Interviewer: What sort of surface does this 83-residue minibinder cover?

Designer: A stretch of strands and loops on a bacterial DUF1905 domain-containing protein, with exposed aromatic rings and flanking lysines. Every structure and outcome here is a prediction, with no binding measurements behind it.

Interviewer: The target sequence is MKPKTYTFKAKLWIYPGNTAWHFVTINKVLAKKINDDRMEPRGGWGSIPMTVSVGDTVWDTSIFWSKDGTFLLPIKNEVRKKEGIYADDTVHVTLATRHR

The starting binder is DVPSPGEYSPDELAEELSRVVREMGVSPKDVLVLYGKRGDYAGYNLITEDGNVLFRAMAPKKAPRAEAERVKAALRRRLRELQ

Computed backbone of the complex, before any changes:
């Protein structure tokens, strides 16, 4: 089976509280499409493994189901420093599902 | 102090799970509790910044105390296993 890819732009934001982790939000429309495109009959409703590309950086992570029908994608510090992106920046993201 | 209705919202249970993480000595910079809602249930994930899931559980969106305690106990058990 072939990986599915999704490209979008989203604002980078800081998770409130004690972690300073940074996320981009995958809006409800795209989240529904990603979820509907899944081949698995069960599971995956908490997280979906992804290979992510931002600028020149590619890494493996997951997207996480959120309380508003969206997914959240963590953008770890290593990627942010390499790509020179900060909170409130618009980030151009490519996601690819990971099979196997 | 505002009296509790005896049930936990997803925000409230997520905060309780975050408290368990701290009680077990796990640094709050290393993990985060997130939840998503589907129907009458919420799914809770304890995640790392690089996208791993260390713990996952479901509970009703209006979680009775017994369900909240069950999920908290399961999280404690999982965290002990991770050592």
């Amino acid at each position: 089976m072939k990986p599915k890819t999704y490209t979008f732009k989203a604002k980078l934001w800081i998770y409130p509280g004690n972690t300073a982790w940074h996320f981009v939000t995958i809006n409800k429309v795209l989240a529904k499409k990603i979820n509907d495109d899944r081949m698995e009959p069960r599971g995956g409703w908490g997280s979906i493994p992804m290979t992510v590309s931002v600028g020149d950086t590619v890494w493996d992570t997951s997207i996480f189901w959120s309380k508003d029908g969206t997914f959240l994608l963590p953008i770890k510090n290593e990627v942010r420093k390499k790509e020179g992106i900060y909170a409130d920046d618009t980030v151009h993201v490519t996601l690819a599902t990971r099979h196997r | 102090d505002v009296p509790s209705p005896g049930e936990y919202s997803p925000d409230e249970l997520a905060e309780e799970l975050s408290r368990v993480v701290r009680e077990m000595g796990v640094s709050p910079k290393d993990v985060l509790v997130l939840y998503g809602k589907r129907g009458d249930y919420a799914g809770y994930n304890l995640i790392t910044e690089d996208g791993n899931v260390l713990f996952r559980a479901m509970a009703p969106k209006k979680a009775p105390r017994a369900e909240a305690e069950r999920v908290k106990a399961a999280l404690r058990r999982r965290l002990r296993e991770l050592q």

How do they meet?

Designer: The binder's first two strands lie against target Y15, W21, F23 and F64, and the first also reaches W45, W65 and K67. This design is our reference until a mutant outranks it.

Interviewer: Take R to E at position 38, I to W at 47 and E to D at 49. Binder R38 rests on target W45 and W65, I47 on W21 and F64, and E49 on W21 and K76. Is affinity gained or lost?

Designer: The prediction is a large loss. E38 loses W65, D49 loses K76 and a salt bridge, and W47 adds contact with target S47. The bigger ring may crowd the site, but no swap can be singled out.

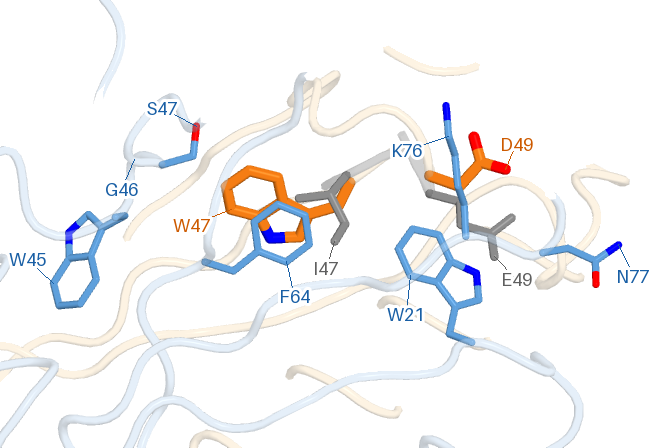
E to D at 49 and I to W at 47 near target W21, F64 and K76, with old side chains gray, new ones orange and target residues blue. Here and below, any dashes link polar atoms that lie close in one sampled model; the text goes by what most predictions agree on, which may be fewer bonds.

Interviewer: What is the impact of K to M at position 37, in the first strand against target K67?

Designer: Negligible, most likely. Methionine lies against K67 too, so the charge seems dispensable.

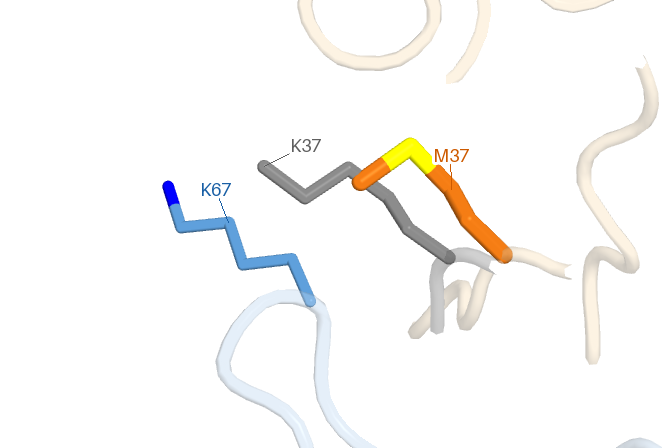
K to M at 37, with target K67.

Interviewer: Consider S to A at position 4, a loop site with no steady contact, and G to A at 36, which grazes target W45, W65, S66 and K67. Is binding kept, gained or lost?

Designer: Likely gained, and this becomes the reference. A36 settles against W65, while A4 still makes no steady contact. The methyl on the ring is a plausible cause, though both swaps arrive together.

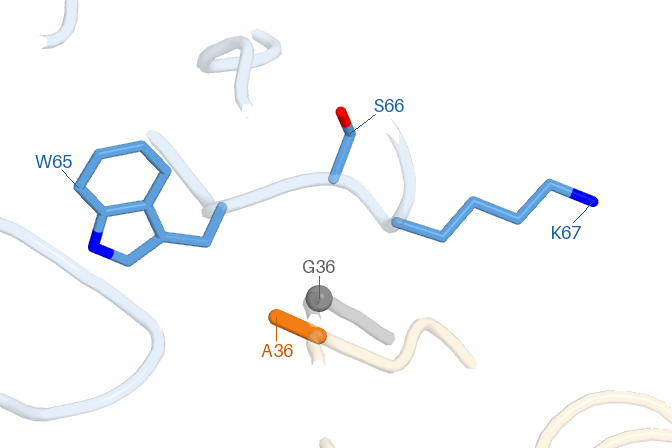
G to A at 36, with target W65, S66 and K67.

Interviewer: How about D to F at position 30, which brushes target W21, with I to L at 47, which sits on W21 and F64?

Designer: Predicted affinity falls sharply. Both keep the same neighbors, so the contacts don't explain it. Leucine may fit the strand less well than beta-branched isoleucine, or the loop may need its aspartate.

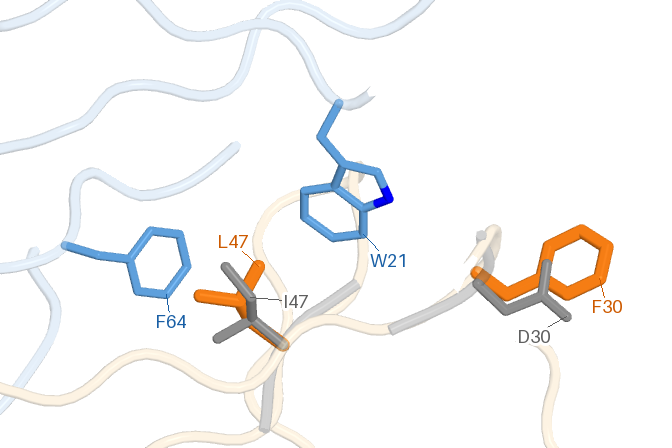
I to L at 47 and D to F at 30, with target W21 and F64.

Interviewer: What is the effect of P to E at position 28, a loop residue just reaching target N18?

Designer: Positive, most likely, and it carries forward. E28 lightly touches N18, T19 and W21, and binder R38 regains contact with target W45. Removing proline frees a backbone NH and may let the loop settle better.

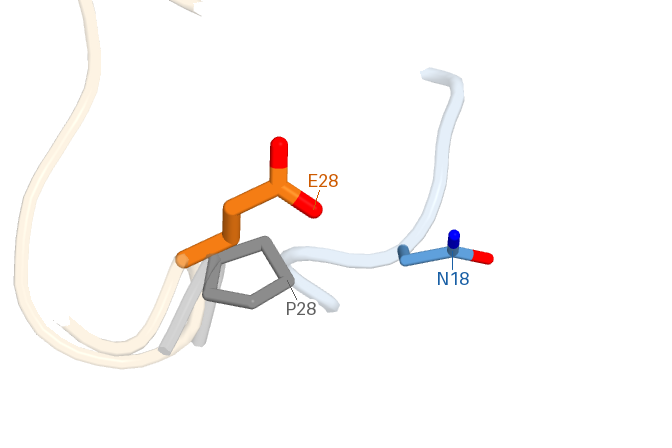
P to E at 28, with target N18.

Interviewer: Now D to E at position 11 and K to F at 29. D11, in the first helix, forms a salt bridge with target K67, and K29 hydrogen-bonds to the backbone of the interface partner's loop region around W21. Does binding hold?

Designer: It is likely to drop. The K29 bond, a backbone one to W21, disappears as F29 moves onto target A20. E11 loses the salt bridge, and binder Y35 its backbone bond to K67. Those losses may outweigh a new bond from binder R56 to target W45.

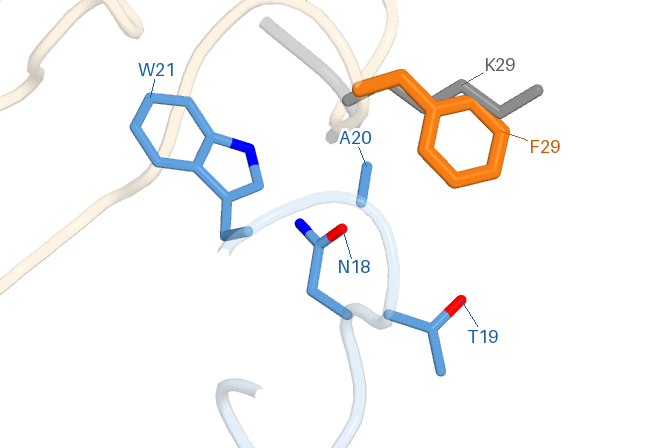
K to F at 29, with target N18, T19, A20 and W21.

Interviewer: And A to G at position 36, where alanine rests on target W65?

Designer: It loses affinity in the model. Glycine only skims its neighbors again. This isolates position 36 and supports crediting alanine earlier, probably for covering the ring or steadying the strand.

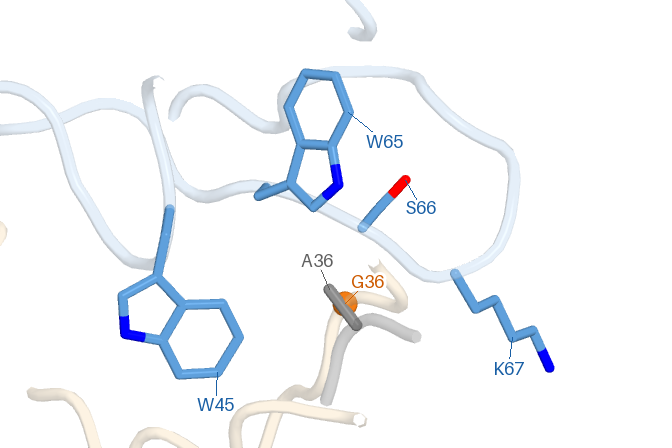
A to G at 36, with target W45, W65, S66 and K67.

Interviewer: How would you describe K to S at position 29, the site of that backbone bond to target W21?

Designer: Probably of no consequence. Serine keeps the bond, which evidently doesn't need lysine's side chain. The reference stays.

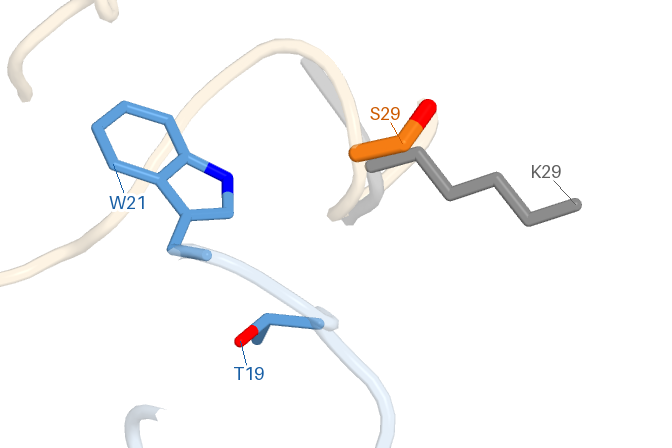
K to S at 29, with target T19 and W21.

Interviewer: Combine K to S at position 29 with A to Y at 36, on target W65, and T to D at 48, which grazes W21 from the second strand. What is expected?

Designer: A gain in binding, so all three enter the reference. Y36 spans target W45, G46 and W65, while binder R38 and M58 leave W45. S29 loses its backbone bond, and D48 stays peripheral. A ring reaching both tryptophans is the likeliest cause, though it isn't isolated.

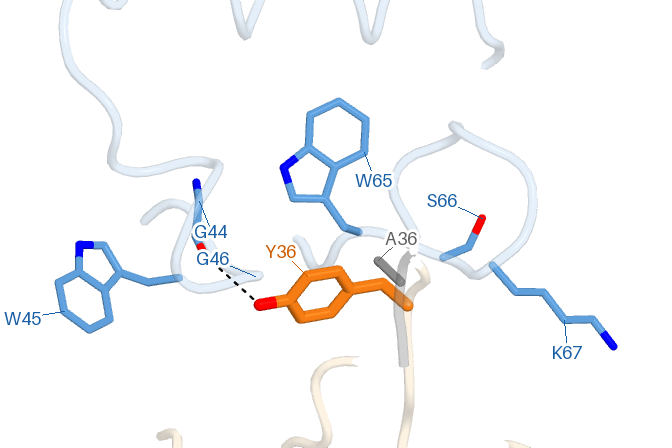
A to Y at 36, with target W45, G46 and W65.

Interviewer: Does affinity rise or fall with D to F at position 30 and V to Y at 31, both on the fringe of target W21?

Designer: It is predicted to fall. Neither ring gets more than a glancing touch, so they may add exposed bulk without useful packing.

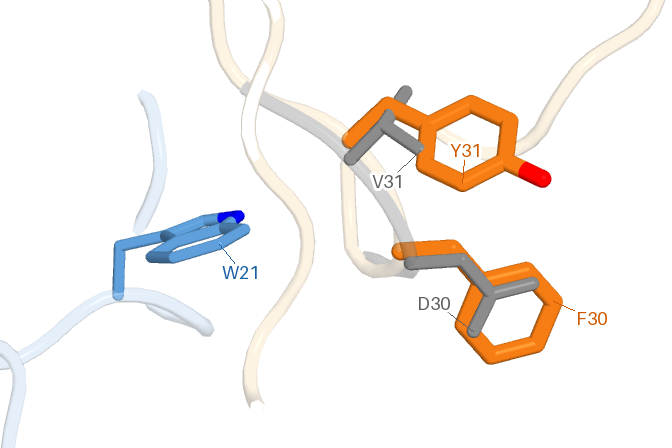
V to Y at 31 and D to F at 30, with target W21.

Interviewer: Take S to F at position 29, N to Q at 45 and D to E at 50. Binder S29 skims target A20 and W21, N45 skims W45, G46 and F64, and D50 now pairs with K76. What is the impact?

Designer: Negligible, most likely. F29 lies on T19 and A20, Q45 hydrogen-bonds to the G46 backbone, and E50 keeps the salt bridge. Extra contacts need not bring improvement.

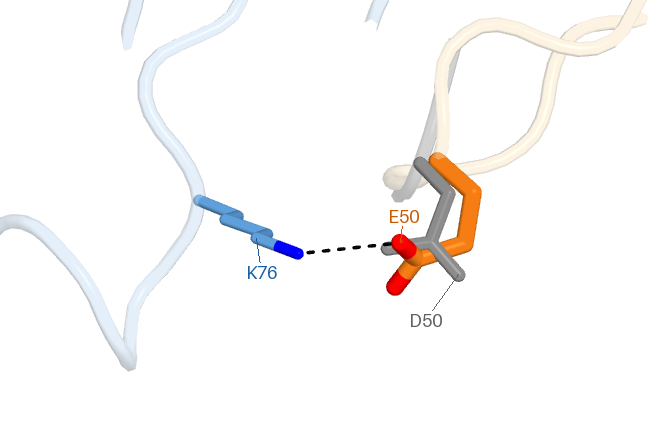
D to E at 50, with target K76.

Interviewer: What happens with S to K at position 29 and D to S at 48, both lightly touching target W21?

Designer: Binding is likely kept, and both remain marginal contacts. Since S29 and D48 can go together without evident cost, Y36 looks more like the source of the earlier gain.

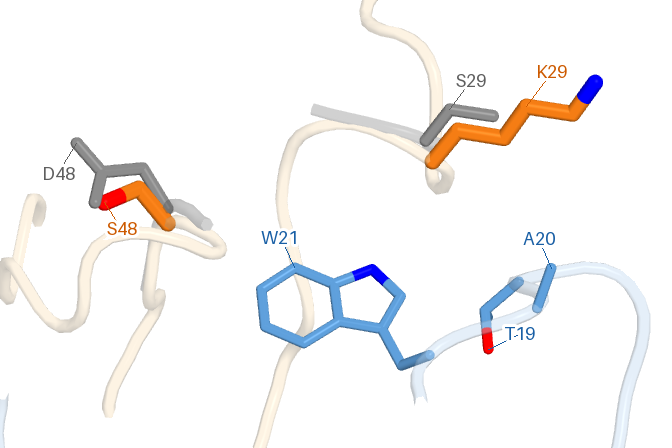
S to K at 29 and D to S at 48, with target T19, A20 and W21.

Interviewer: Any gain or loss from E to D at position 49, which now only brushes target W21 and K76?

Designer: Neither is predicted. D49 brushes the same residues. That points toward position 38 or 47 for the earlier large loss, although the reference has changed since.

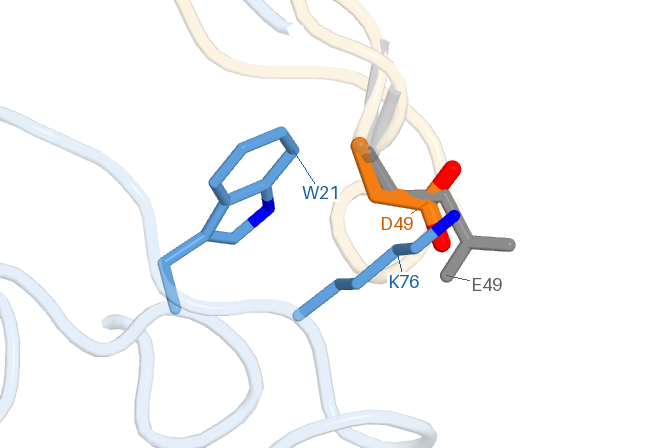
E to D at 49, with target W21 and K76.

Interviewer: In the first strand, take L to V at position 32, L to F at 34 and Y to D at 35. L32 contacts target Y15, N18, W21 and F23, L34 contacts Y15, F23 and F64, and Y35 lies on K67. What is the effect?

Designer: Strongly negative, most likely. Both replaced leucines lose F23, V32 also loses N18, and binder G51 loses its backbone bond to target S62. D35 gains a salt bridge to K67 and new backbone bonds form nearby, but these apparently cannot offset the disturbed packing.

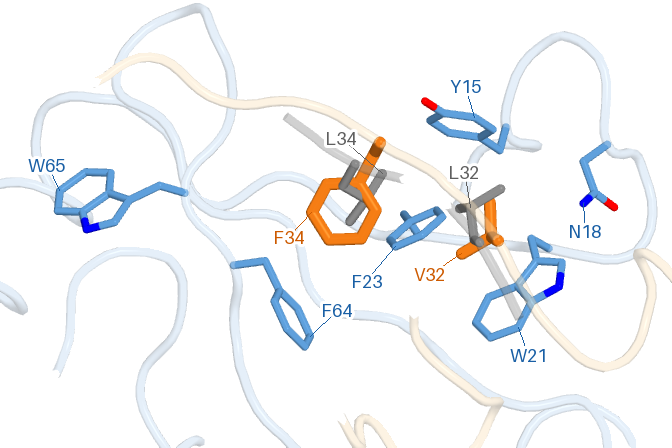
L to V at 32 and L to F at 34, with target Y15, W21, F23 and F64.

Interviewer: And L to Y at position 32 alone, among those same target rings?

Designer: Likely to lose binding. Tyrosine keeps Y15, N18 and W21 but misses F23, as valine does. Leucine's shape seems to reach where neither the smaller nor the larger side chain can.

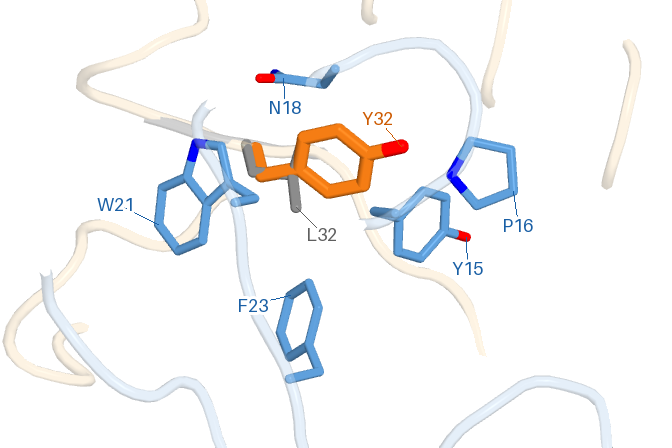
L to Y at 32, with target Y15, N18, W21 and F23.

Interviewer: Does Y to E at position 35, beside target K67, change affinity?

Designer: Not appreciably in the model. Glutamate lies along K67 without a salt bridge, and binder K37 joins it there. The ring seems unnecessary.

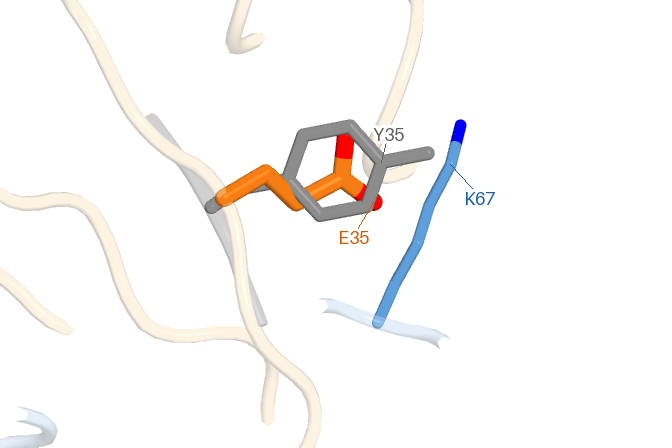
Y to E at 35, with target K67.

Interviewer: What about G to E at position 51, the loop residue with a backbone bond to target S62?

Designer: Very negative, most likely. E51 presses on target T61 and the bond is gone. Glycine probably allows a close approach or backbone angle that glutamate cannot.

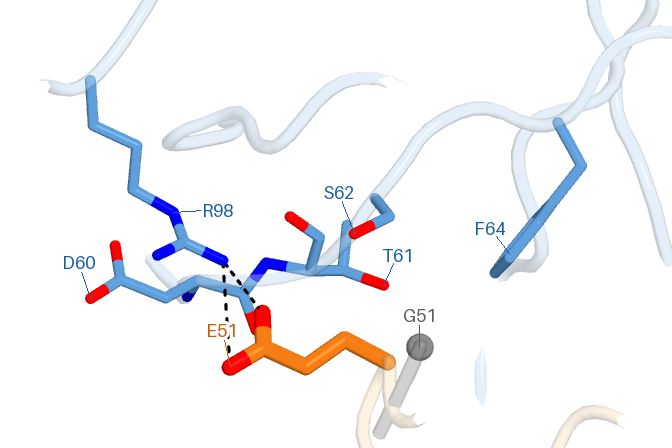
G to E at 51, with target D60, T61 and S62.

Interviewer: Consider Y to K at position 36, E to K at 49 and V to E at 53. Y36 covers target W45, G46 and W65, E49 brushes W21 and K76, and V53 sits on F64. Kept, gained or lost?

Designer: A heavy loss is expected. K36 holds only W65, K49 remains peripheral, and E53 leaves F64 to hydrogen-bond with the target S47 backbone. Lost aromatic coverage is a plausible cause, but the swaps can't be separated.

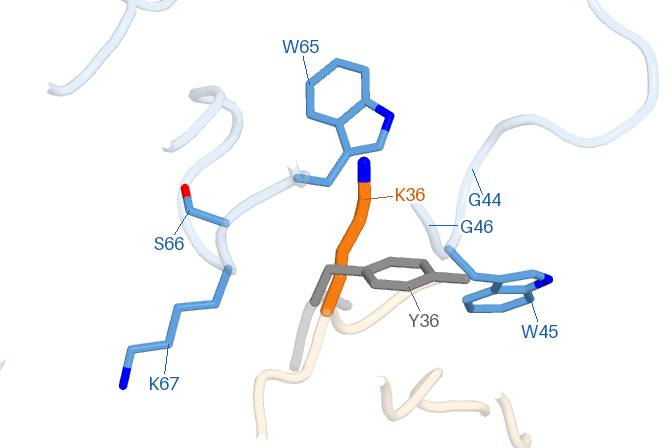
Y to K at 36, with target W45, G46 and W65.

Interviewer: Which design comes out best overall?

Designer: The reference carrying A4, E28, S29, Y36 and D48. It is predicted to bind far better than the start, with a confidently modelled interface. Its sequence is DVPAPGEYSPDELAEELSRVVREMGVSESDVLVLYYKRGDYAGYNLIDEDGNVLFRAMAPKKAPRAEAERVKAALRRRLRELQ

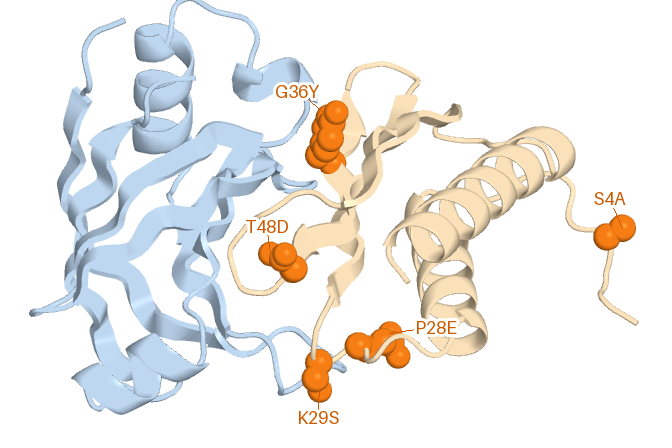
The final complex, with the target pale blue, the binder pale orange and side chains differing from the start as orange spheres.

Interviewer: So what does this target want from a binder?

Designer: The predictions favor well-fitted nonpolar side chains on its aromatic surface. Binder L32 and L34 cover target Y15 and F23, I47 and V53 cover F64, and L32 and I47 share W21. Position 36 does best with tyrosine across W45 and W65. Of these, only 32 and 36 are tested singly.

They also favor glycine at 51 for the backbone bond to target S62, and glutamate over proline at 28, which ends up with backbone bonds to N18 and W21. An acid at 50 pairs with K76. Positions 29, 35, 37, 48 and 49 tolerate some variety.

The changes to avoid are replacing G51, resizing L32 and stripping position 36 to glycine. On the weaker evidence of combined swaps, so are altering L34 or I47, putting charges at 36 or 53, and adding rings at 30 and 31.